The binder covers a largely helical surface of the molybdopterin synthase catalytic subunit, where charged side chains flank a small hydrophobic patch, and extends onto an adjoining loop and strand. It is an antibody Fv. All structures and binding outcomes described here come from computation, not measurement.

Target sequence: MSMGNMILIPGPVKTSHIAEYFNKTSDDKSAGAHSVFLGQVRSDMVDDRTVRAIEYSAYEEMVAKETLRIKEIIMTAFSDVKDVVIVHSTGIVKAGELSLFVMVTAGHRDHATRACRHVLEMIKENFPVWKKEIFDDDTHQWQH

Starting design: VH: DVQLQESGPSLVKPSQTLSLTCSVTGDSIEYTNWSWIRKFPGNRLEYMGYVKGPTRRYYNPSLKSRISITRDTSKNQYYLDLNSVTTEDTATYYCANRDLDYWGQGTLVTVSA VL: DIVLTQSPATLSVTPGNSVSLSCRASQSLDAFLHWYQQKSHESPRLLIKYAHVLQSGIPSRFRGRGRGTRFRLSINSVETEDFGMYFCQQSHSRPWTFGGGTKLEIK

Predicted structure:
Amino acid sequence: MSMGNMILIPGPVKTSHIAEYFNKTSDDKSAGAHSVFLGQVRSDMVDDRTVRAIEYSAYEEMVAKETLRIKEIIMTAFSDVKDVVIVHSTGIVKAGELSLFVMVTAGHRDHATRACRHVLEMIKENFPVWKKEIFDDDTHQWQH
Amino acid sequence: DVQLQESGPSLVKPSQTLSLTCSVTGDSIEYTNWSWIRKFPGNRLEYMGYVKGPTRRYYNPSLKSRISITRDTSKNQYYLDLNSVTTEDTATYYCANRDLDYWGQGTLVTVSA
Amino acid sequence: DIVLTQSPATLSVTPGNSVSLSCRASQSLDAFLHWYQQKSHESPRLLIKYAHVLQSGIPSRFRGRGRGTRFRLSINSVETEDFGMYFCQQSHSRPWTFGGGTKLEIK
Repeated sequence: MSMGNMILIPGPVKTSHIAEYFNKTSDDKSAGAHSVFLGQVRSDMVDDRTVRAIEYSAYEEMVAKETLRIKEIIMTAFSDVKDVVIVHSTGIVKAGELSLFVMVTAGHRDHATRACRHVLEMIKENFPVWKKEIFDDDTHQWQH
Repeated sequence: DVQLQESGPSLVKPSQTLSLTCSVTGDSIEYTNWSWIRKFPGNRLEYMGYVKGPTRRYYNPSLKSRISITRDTSKNQYYLDLNSVTTEDTATYYCANRDLDYWGQGTLVTVSA
Repeated sequence: DIVLTQSPATLSVTPGNSVSLSCRASQSLDAFLHWYQQKSHESPRLLIKYAHVLQSGIPSRFRGRGRGTRFRLSINSVETEDFGMYFCQQSHSRPWTFGGGTKLEIK
């Protein structure tokens, strides 16, 4: 079993991370599509307080294990998926900044888009990541 | 390795709460999903829900506010409470792991006056 | 909810012959369809995951195929231990659902 396949980064996901992963996939000439999801922190109002940031905590070993499981399931379910990339923030991410980058590379666009949706659902269901909402008055609240 | 064992009463009266325990050996219940499934007379299976970690729960909408799934990691056990039961809740109840590849033996619960 | 329709409800077969069981979904599942066997007084036993992946310890006479809305489980040269109930189950969308089952019985 491979350890450490999950990409956890401190702080927000940056456009340089996104560009890096696109550049890595340019060598696979059998790929015909990439499907990308970018998760952004919203300025939600909760009990008359506005979210200004989220602090993410993760159990790194389990995130790595879950990432390998997701990749295996997706490549089993979609035979032309070439790669699954998951990058998740840890620590403080401000409202308006990105906390999640997912890219699925496949031979064809239909499988790339469908597989990307399934990856997102499995992350939501299985990742051991916790969120602490930080409000504009500097109070906080743990999100489930 | 992984073994699951259901326990609890075999007879429950209508309007009462059905409460079951699943004891797990060979794996920890601390991080992944741990499920309850039931099989009605006539072979209809229904996925009821799961517990995951300290706060995450999923409940089948068909059970709405009647169902609660909780856990005790110190005992490596998780629990099903189903409120306000009727005779239509008579079924064999199973616990199972996340991938539904390990199941308990099942326990028949009859709801009868 | 996604409805899984299994057919036939009952399938009678002489041991040694081959059979095919059907599961049809009310919407596409991609490959997120799984097959279980359940014998009398036993818990369900996972046979096939993701439409075609044979699970460890399951005899190679079992084979799954299909994608989208139509799936089949084949058993080549049925053996006496194969009689019982067979269920499909989808993990594509919540709530997860099961088919109504096919009873495989001796002819």

Heavy- and light-chain residues carry the prefixes H: and L:, and target residues carry none. Numbering is sequential along each chain. The starting design serves as the first lead.

## Variant 1

Combining H:Arg56 to Gln, H:Arg98 to Tyr and L:Asp30 to Leu greatly reduces predicted binding. In the current lead, H:Arg56 hydrogen-bonds to the Lys124 backbone, H:Arg98 forms a salt bridge with Glu66, and L:Asp30 pairs with Arg114 while contacting Phe78 and His118. The variant cannot be placed reliably on the target. Losing these charged groups may be responsible, but their effects cannot be separated.

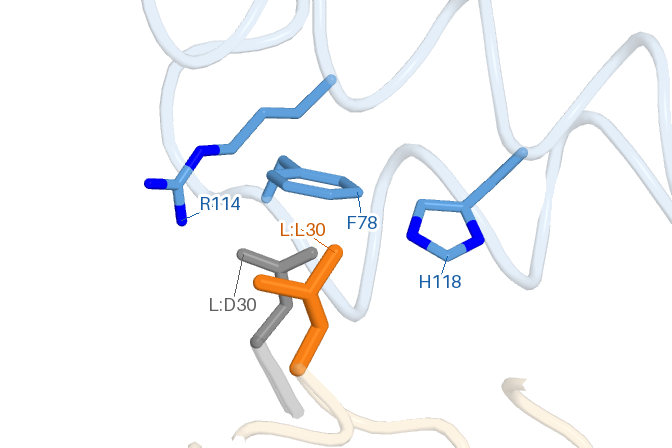
L:Asp30 to Leu beside Phe78, Arg114 and His118, with the old side chain gray, the new one orange and target residues blue. Dashes in these pictures mark polar contacts in a single prediction; only those that persist from model to model count as bonds in the text.

## Variant 2

With L:His92 to Asp, predicted binding is essentially unchanged, and the mutation is not kept. Both side chains at this CDR-L3 position rest against His118. Aspartate adds a hydrogen bond to it and a salt bridge with Arg117, gains possibly offset by the cost of desolvating a carboxylate.

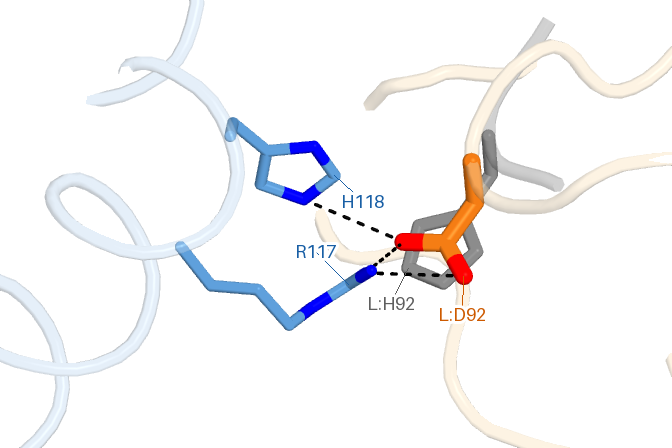
L:His92 to Asp, shown with Arg117 and His118.

## Variant 3

H:Lys52 to Tyr, H:Asp99 to Ser and L:Tyr50 to Val together improve predicted binding, and this variant becomes the current lead. In CDR-H2, lysine contacts Glu125 and Asn126, whereas the tyrosine ring also reaches Phe127 and Trp130 and keeps a hydrogen bond to the Asn126 backbone. Nearby, H:Pro54 now meets Trp130, while H:Asn33 and H:Arg56 gain hydrogen bonds to the backbone of Glu125 and Phe127, respectively.

H:Ser99 gives up a CDR-H3 salt bridge with Arg69, and L:Val50 shifts CDR-L2 packing from Ile73 and Thr76 to Thr76 and Ala77. The broader aromatic contact is a plausible source of the gain, although no mutation is isolated.

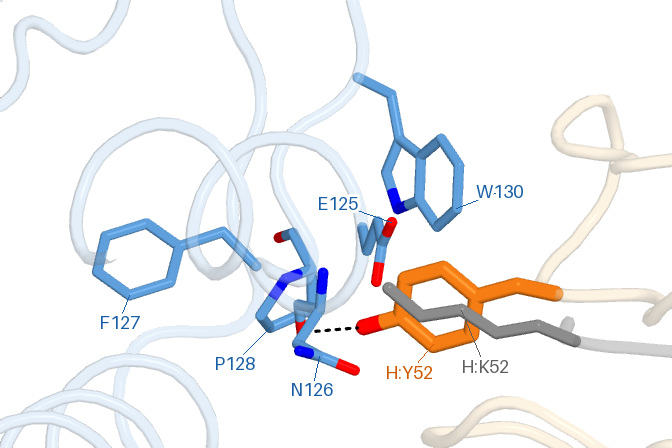
H:Lys52 to Tyr against the target segment from Glu125 to Pro128, with Trp130.

## Variant 4

When H:Arg56 to Gln is made alone, predicted affinity falls sharply. In the current lead, this CDR-H2 arginine hydrogen-bonds to the backbone of Lys124, Glu125, Phe127 and Val129 and lies against Glu125 and Trp130. No dependable binding mode emerges with glutamine, which is probably too short and too poor in donors to replace the guanidinium group. This mutation could also account for the loss in variant 1.

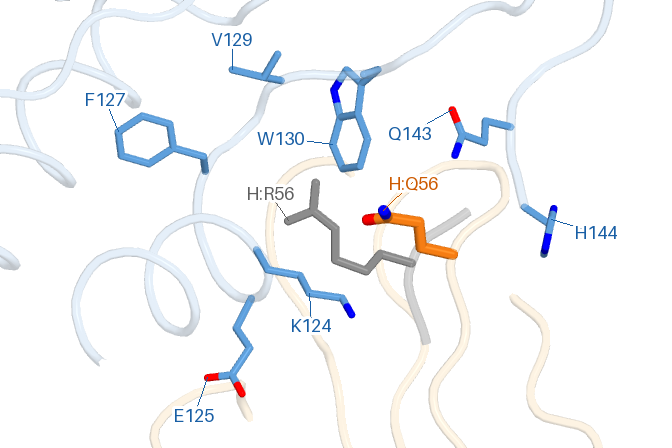
H:Arg56 to Gln among Lys124, Glu125, Phe127, Val129 and Trp130.

## Variant 5

This variant carries H:Asn33 to Glu, H:Tyr52 to Phe and L:Phe32 to Trp, and its predicted binding is greatly reduced. Its position on the target is uncertain, so only the old contacts offer clues. Glutamate would put a negative charge near Glu125, whose backbone H:Asn33 engages. Tryptophan may crowd the site that L:Phe32 occupies against Ala77, Phe78 and His118, and H:Phe52 lacks a hydroxyl for hydrogen bonding.

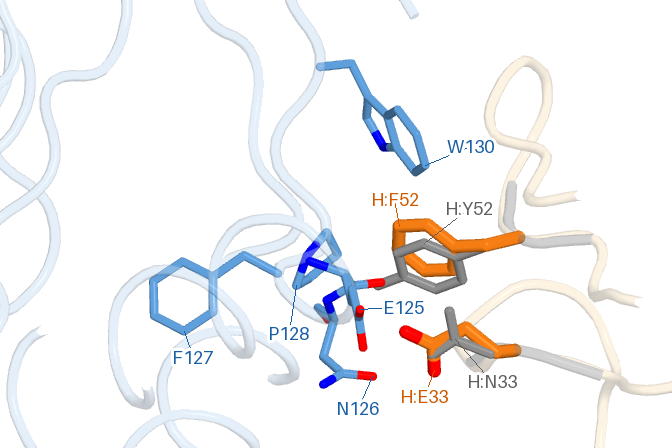
H:Tyr52 to Phe and H:Asn33 to Glu, overlaid on the earlier design's pose near Glu125, Asn126 and Trp130.

## Variant 6

H:Tyr52 to Phe on its own improves predicted binding and is carried into the current lead. The ring loses its hydrogen bond to the Asn126 backbone but retains its packing and adds Pro128. H:Asn33 gains a hydrogen bond to Asn126, while H:Arg56 loses the one to the Glu125 backbone. This site appears to value nonpolar contact over the hydroxyl. The loss in variant 5 therefore probably involves one or both of the other mutations.

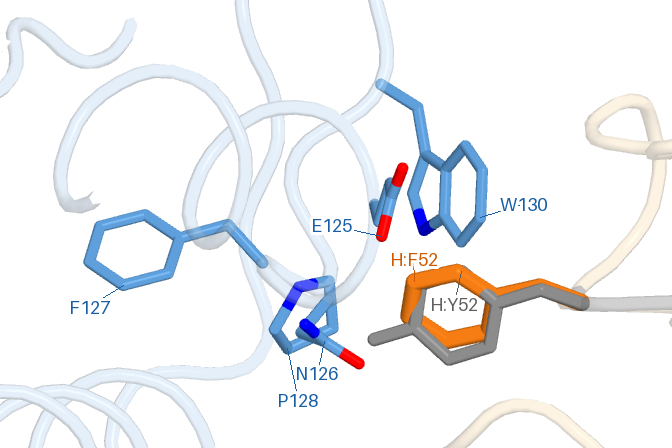
H:Tyr52 to Phe with Glu125, Asn126, Phe127, Pro128 and Trp130.

## Variant 7

L:Val50 to Tyr, L:His92 to Asp and L:Arg94 to Leu leave predicted binding about unchanged, so the current lead stands. Tyrosine contacts Ile73 in place of Thr76 and Ala77, and aspartate again engages Arg117 and His118. Leucine stays against Glu125 but cannot form the arginine's salt bridge. Gains and losses may cancel, or each may be small.

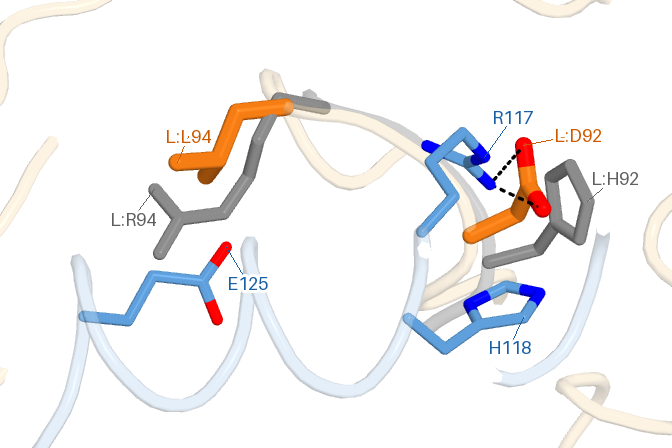
L:His92 to Asp and L:Arg94 to Leu, shown with Arg117, His118 and Glu125.

## Variant 8

After mutation of H:Tyr31 to His, predicted affinity falls. Either ring at this CDR-H1 position sits against Tyr59 and Met62, so the contacts do not explain the difference. The smaller, more polar imidazole may cover these hydrophobic residues less effectively.

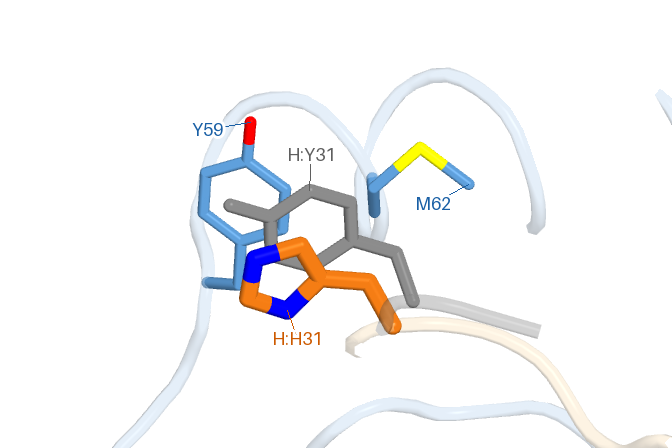
H:Tyr31 to His next to Tyr59 and Met62.

## Variant 9

The CDR-H2 mutations H:Tyr50 to Asn, H:Pro54 to Ile and H:Arg56 to Lys reduce predicted binding. Lysine keeps hydrogen bonds to the backbone of Lys124 and Phe127, but not Val129. Trp130 loses its packing with H:Phe52 and the former arginine and is only grazed by H:Ile54, although H:Tyr31 now reaches it and Pro128. H:Asn50 forfeits a marginal contact with Glu125. A looser fit around Trp130 may underlie the decline, which cannot be assigned to one mutation.

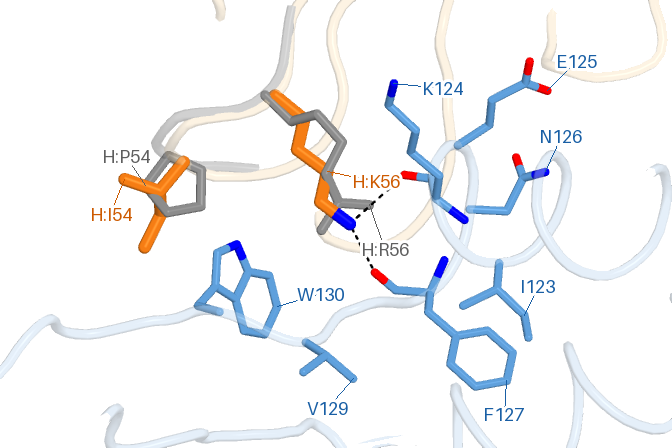
H:Arg56 to Lys and H:Pro54 to Ile near Lys124, Phe127, Val129 and Trp130.

## Variant 10

For L:Gln55 to Glu, predicted binding is effectively unchanged, and the current lead is retained. Neither side chain at this CDR-L2 position makes a lasting contact, so the added charge is probably too remote to matter. A hydrogen bond appears between L:Ser28 and Arg114 without evident benefit.

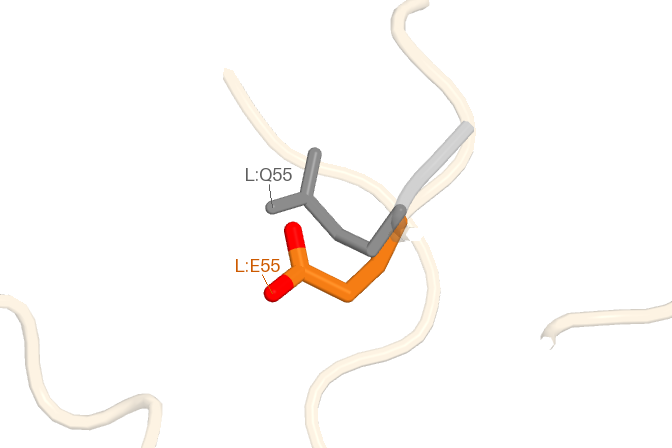
L:Gln55 to Glu, with no target residue near enough to be drawn.

## Variant 11

Mutating L:His92 to Tyr causes a large fall in predicted affinity. Tyrosine lies against His118 just as histidine does, and the only new feature is that L:Arg94 approaches the similarly charged Lys124. The contacts hardly explain so large a loss. Because aspartate is tolerated here, the larger ring may be displacing CDR-L3.

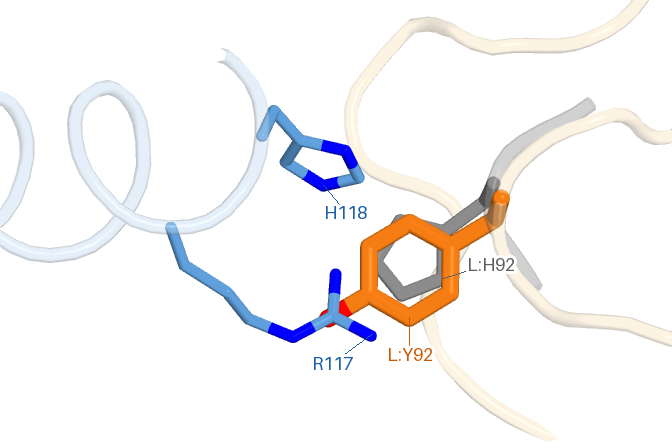
L:His92 to Tyr beside Arg117 and His118.

## Variant 12

With H:Arg56 to Ile, L:His52 to Asn and L:Arg94 to Lys, predicted binding is strongly reduced. Isoleucine still touches Trp130, but its side chain cannot hydrogen-bond to the target backbone. The light-chain changes look milder, since L:Lys94 preserves the Glu125 salt bridge and L:Asn52 loses only a glancing contact with Thr76. Elsewhere, H:Thr32 replaces H:Tyr31 against Met62. Given variant 4, removal of H:Arg56 is the likeliest cause.

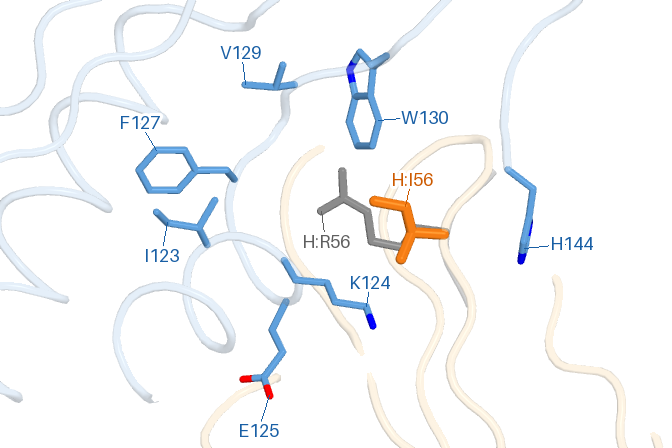
H:Arg56 to Ile with Lys124, Phe127, Val129 and Trp130.

## Variant 13

L:Ser28 to Gly leaves predicted binding roughly unchanged and is not adopted. This CDR-L1 serine only brushes Arg114 in the current lead, and glycine makes no persistent contact. The position seems peripheral, in agreement with variant 10.

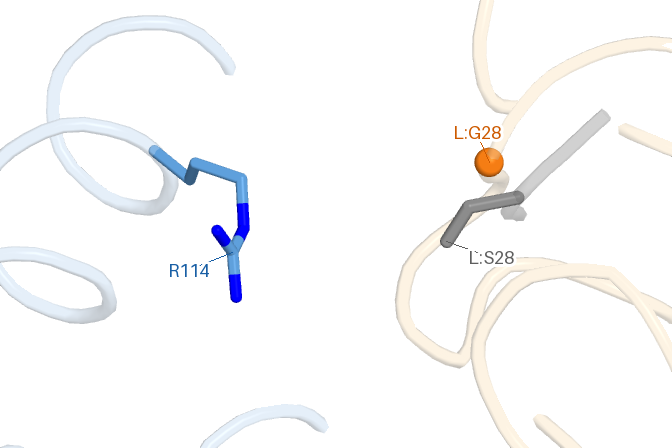
L:Ser28 to Gly near Arg114.

## Variant 14

When H:Tyr50 to His, H:Pro54 to Trp and H:Arg98 to Ile are combined, predicted affinity falls steeply. The complex cannot be modelled with confidence. Isoleucine cannot maintain the CDR-H3 salt bridge with Glu66, although it removes a like charge near Arg69, and tryptophan may be too bulky where proline meets Trp130. H:Tyr50 has little contact with Glu125 to lose, but the individual effects remain unresolved.

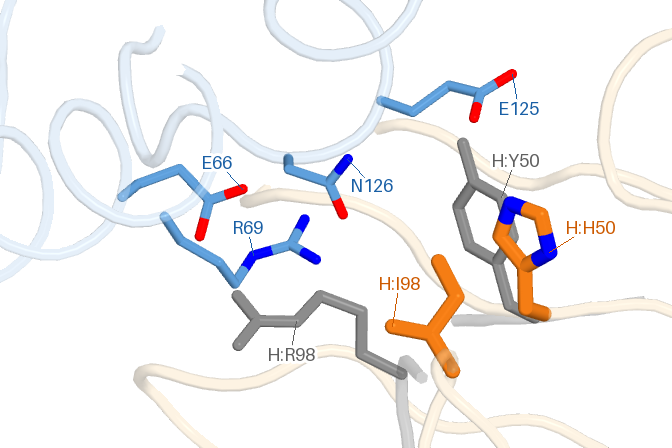
H:Arg98 to Ile and H:Tyr50 to His, overlaid on the earlier design's pose with Glu66, Arg69, Glu125 and Asn126.

## Final design and target preferences

Variant 6 is the best design overall, carrying H:Lys52 to Phe, H:Asp99 to Ser and L:Tyr50 to Val. Its predicted binding is greatly improved over the start, and its interface is modelled with confidence.

Final design: VH: DVQLQESGPSLVKPSQTLSLTCSVTGDSIEYTNWSWIRKFPGNRLEYMGYVFGPTRRYYNPSLKSRISITRDTSKNQYYLDLNSVTTEDTATYYCANRSLDYWGQGTLVTVSA VL: DIVLTQSPATLSVTPGNSVSLSCRASQSLDAFLHWYQQKSHESPRLLIKVAHVLQSGIPSRFRGRGRGTRFRLSINSVETEDFGMYFCQQSHSRPWTFGGGTKLEIK

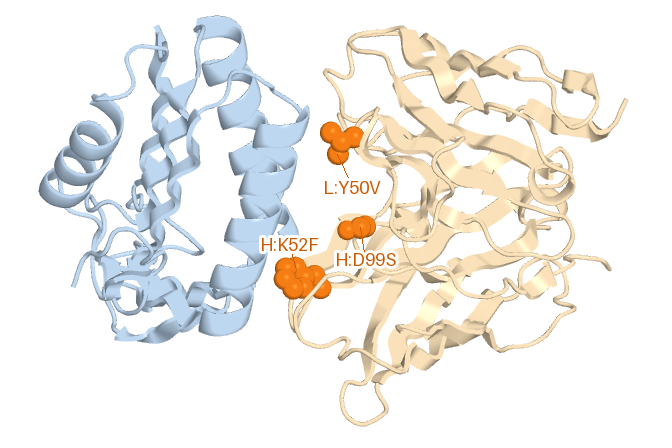
The whole final complex, with the target pale blue, the binder pale orange and side chains that differ from the start as orange spheres.

The predictions chiefly favor a close fit to the target segment from Lys124 to Trp130. H:Arg56 supplies a long hydrogen-bond donor for its backbone, and H:Phe52 supplies a nonpolar ring, supported by H:Asn33 and H:Pro54. Against Tyr59 and Met62, H:Tyr31 is preferred to histidine. The modelled interface also retains L:Phe32 on Ala77, Phe78 and His118, along with salt bridges from H:Arg98 to Glu66 and L:Asp30 to Arg114, although none of these is tested alone.

The predictions disfavor replacing H:Arg56 or enlarging L:His92 to tyrosine, whereas aspartate there is tolerated. Combined mutations suggest, less firmly, avoiding negative charge at H:Asn33 and extra bulk at H:Pro54 or L:Phe32. An added salt bridge to Arg117 and the peripheral mutations at L:Ser28 and L:Gln55 bring no clear predicted gain.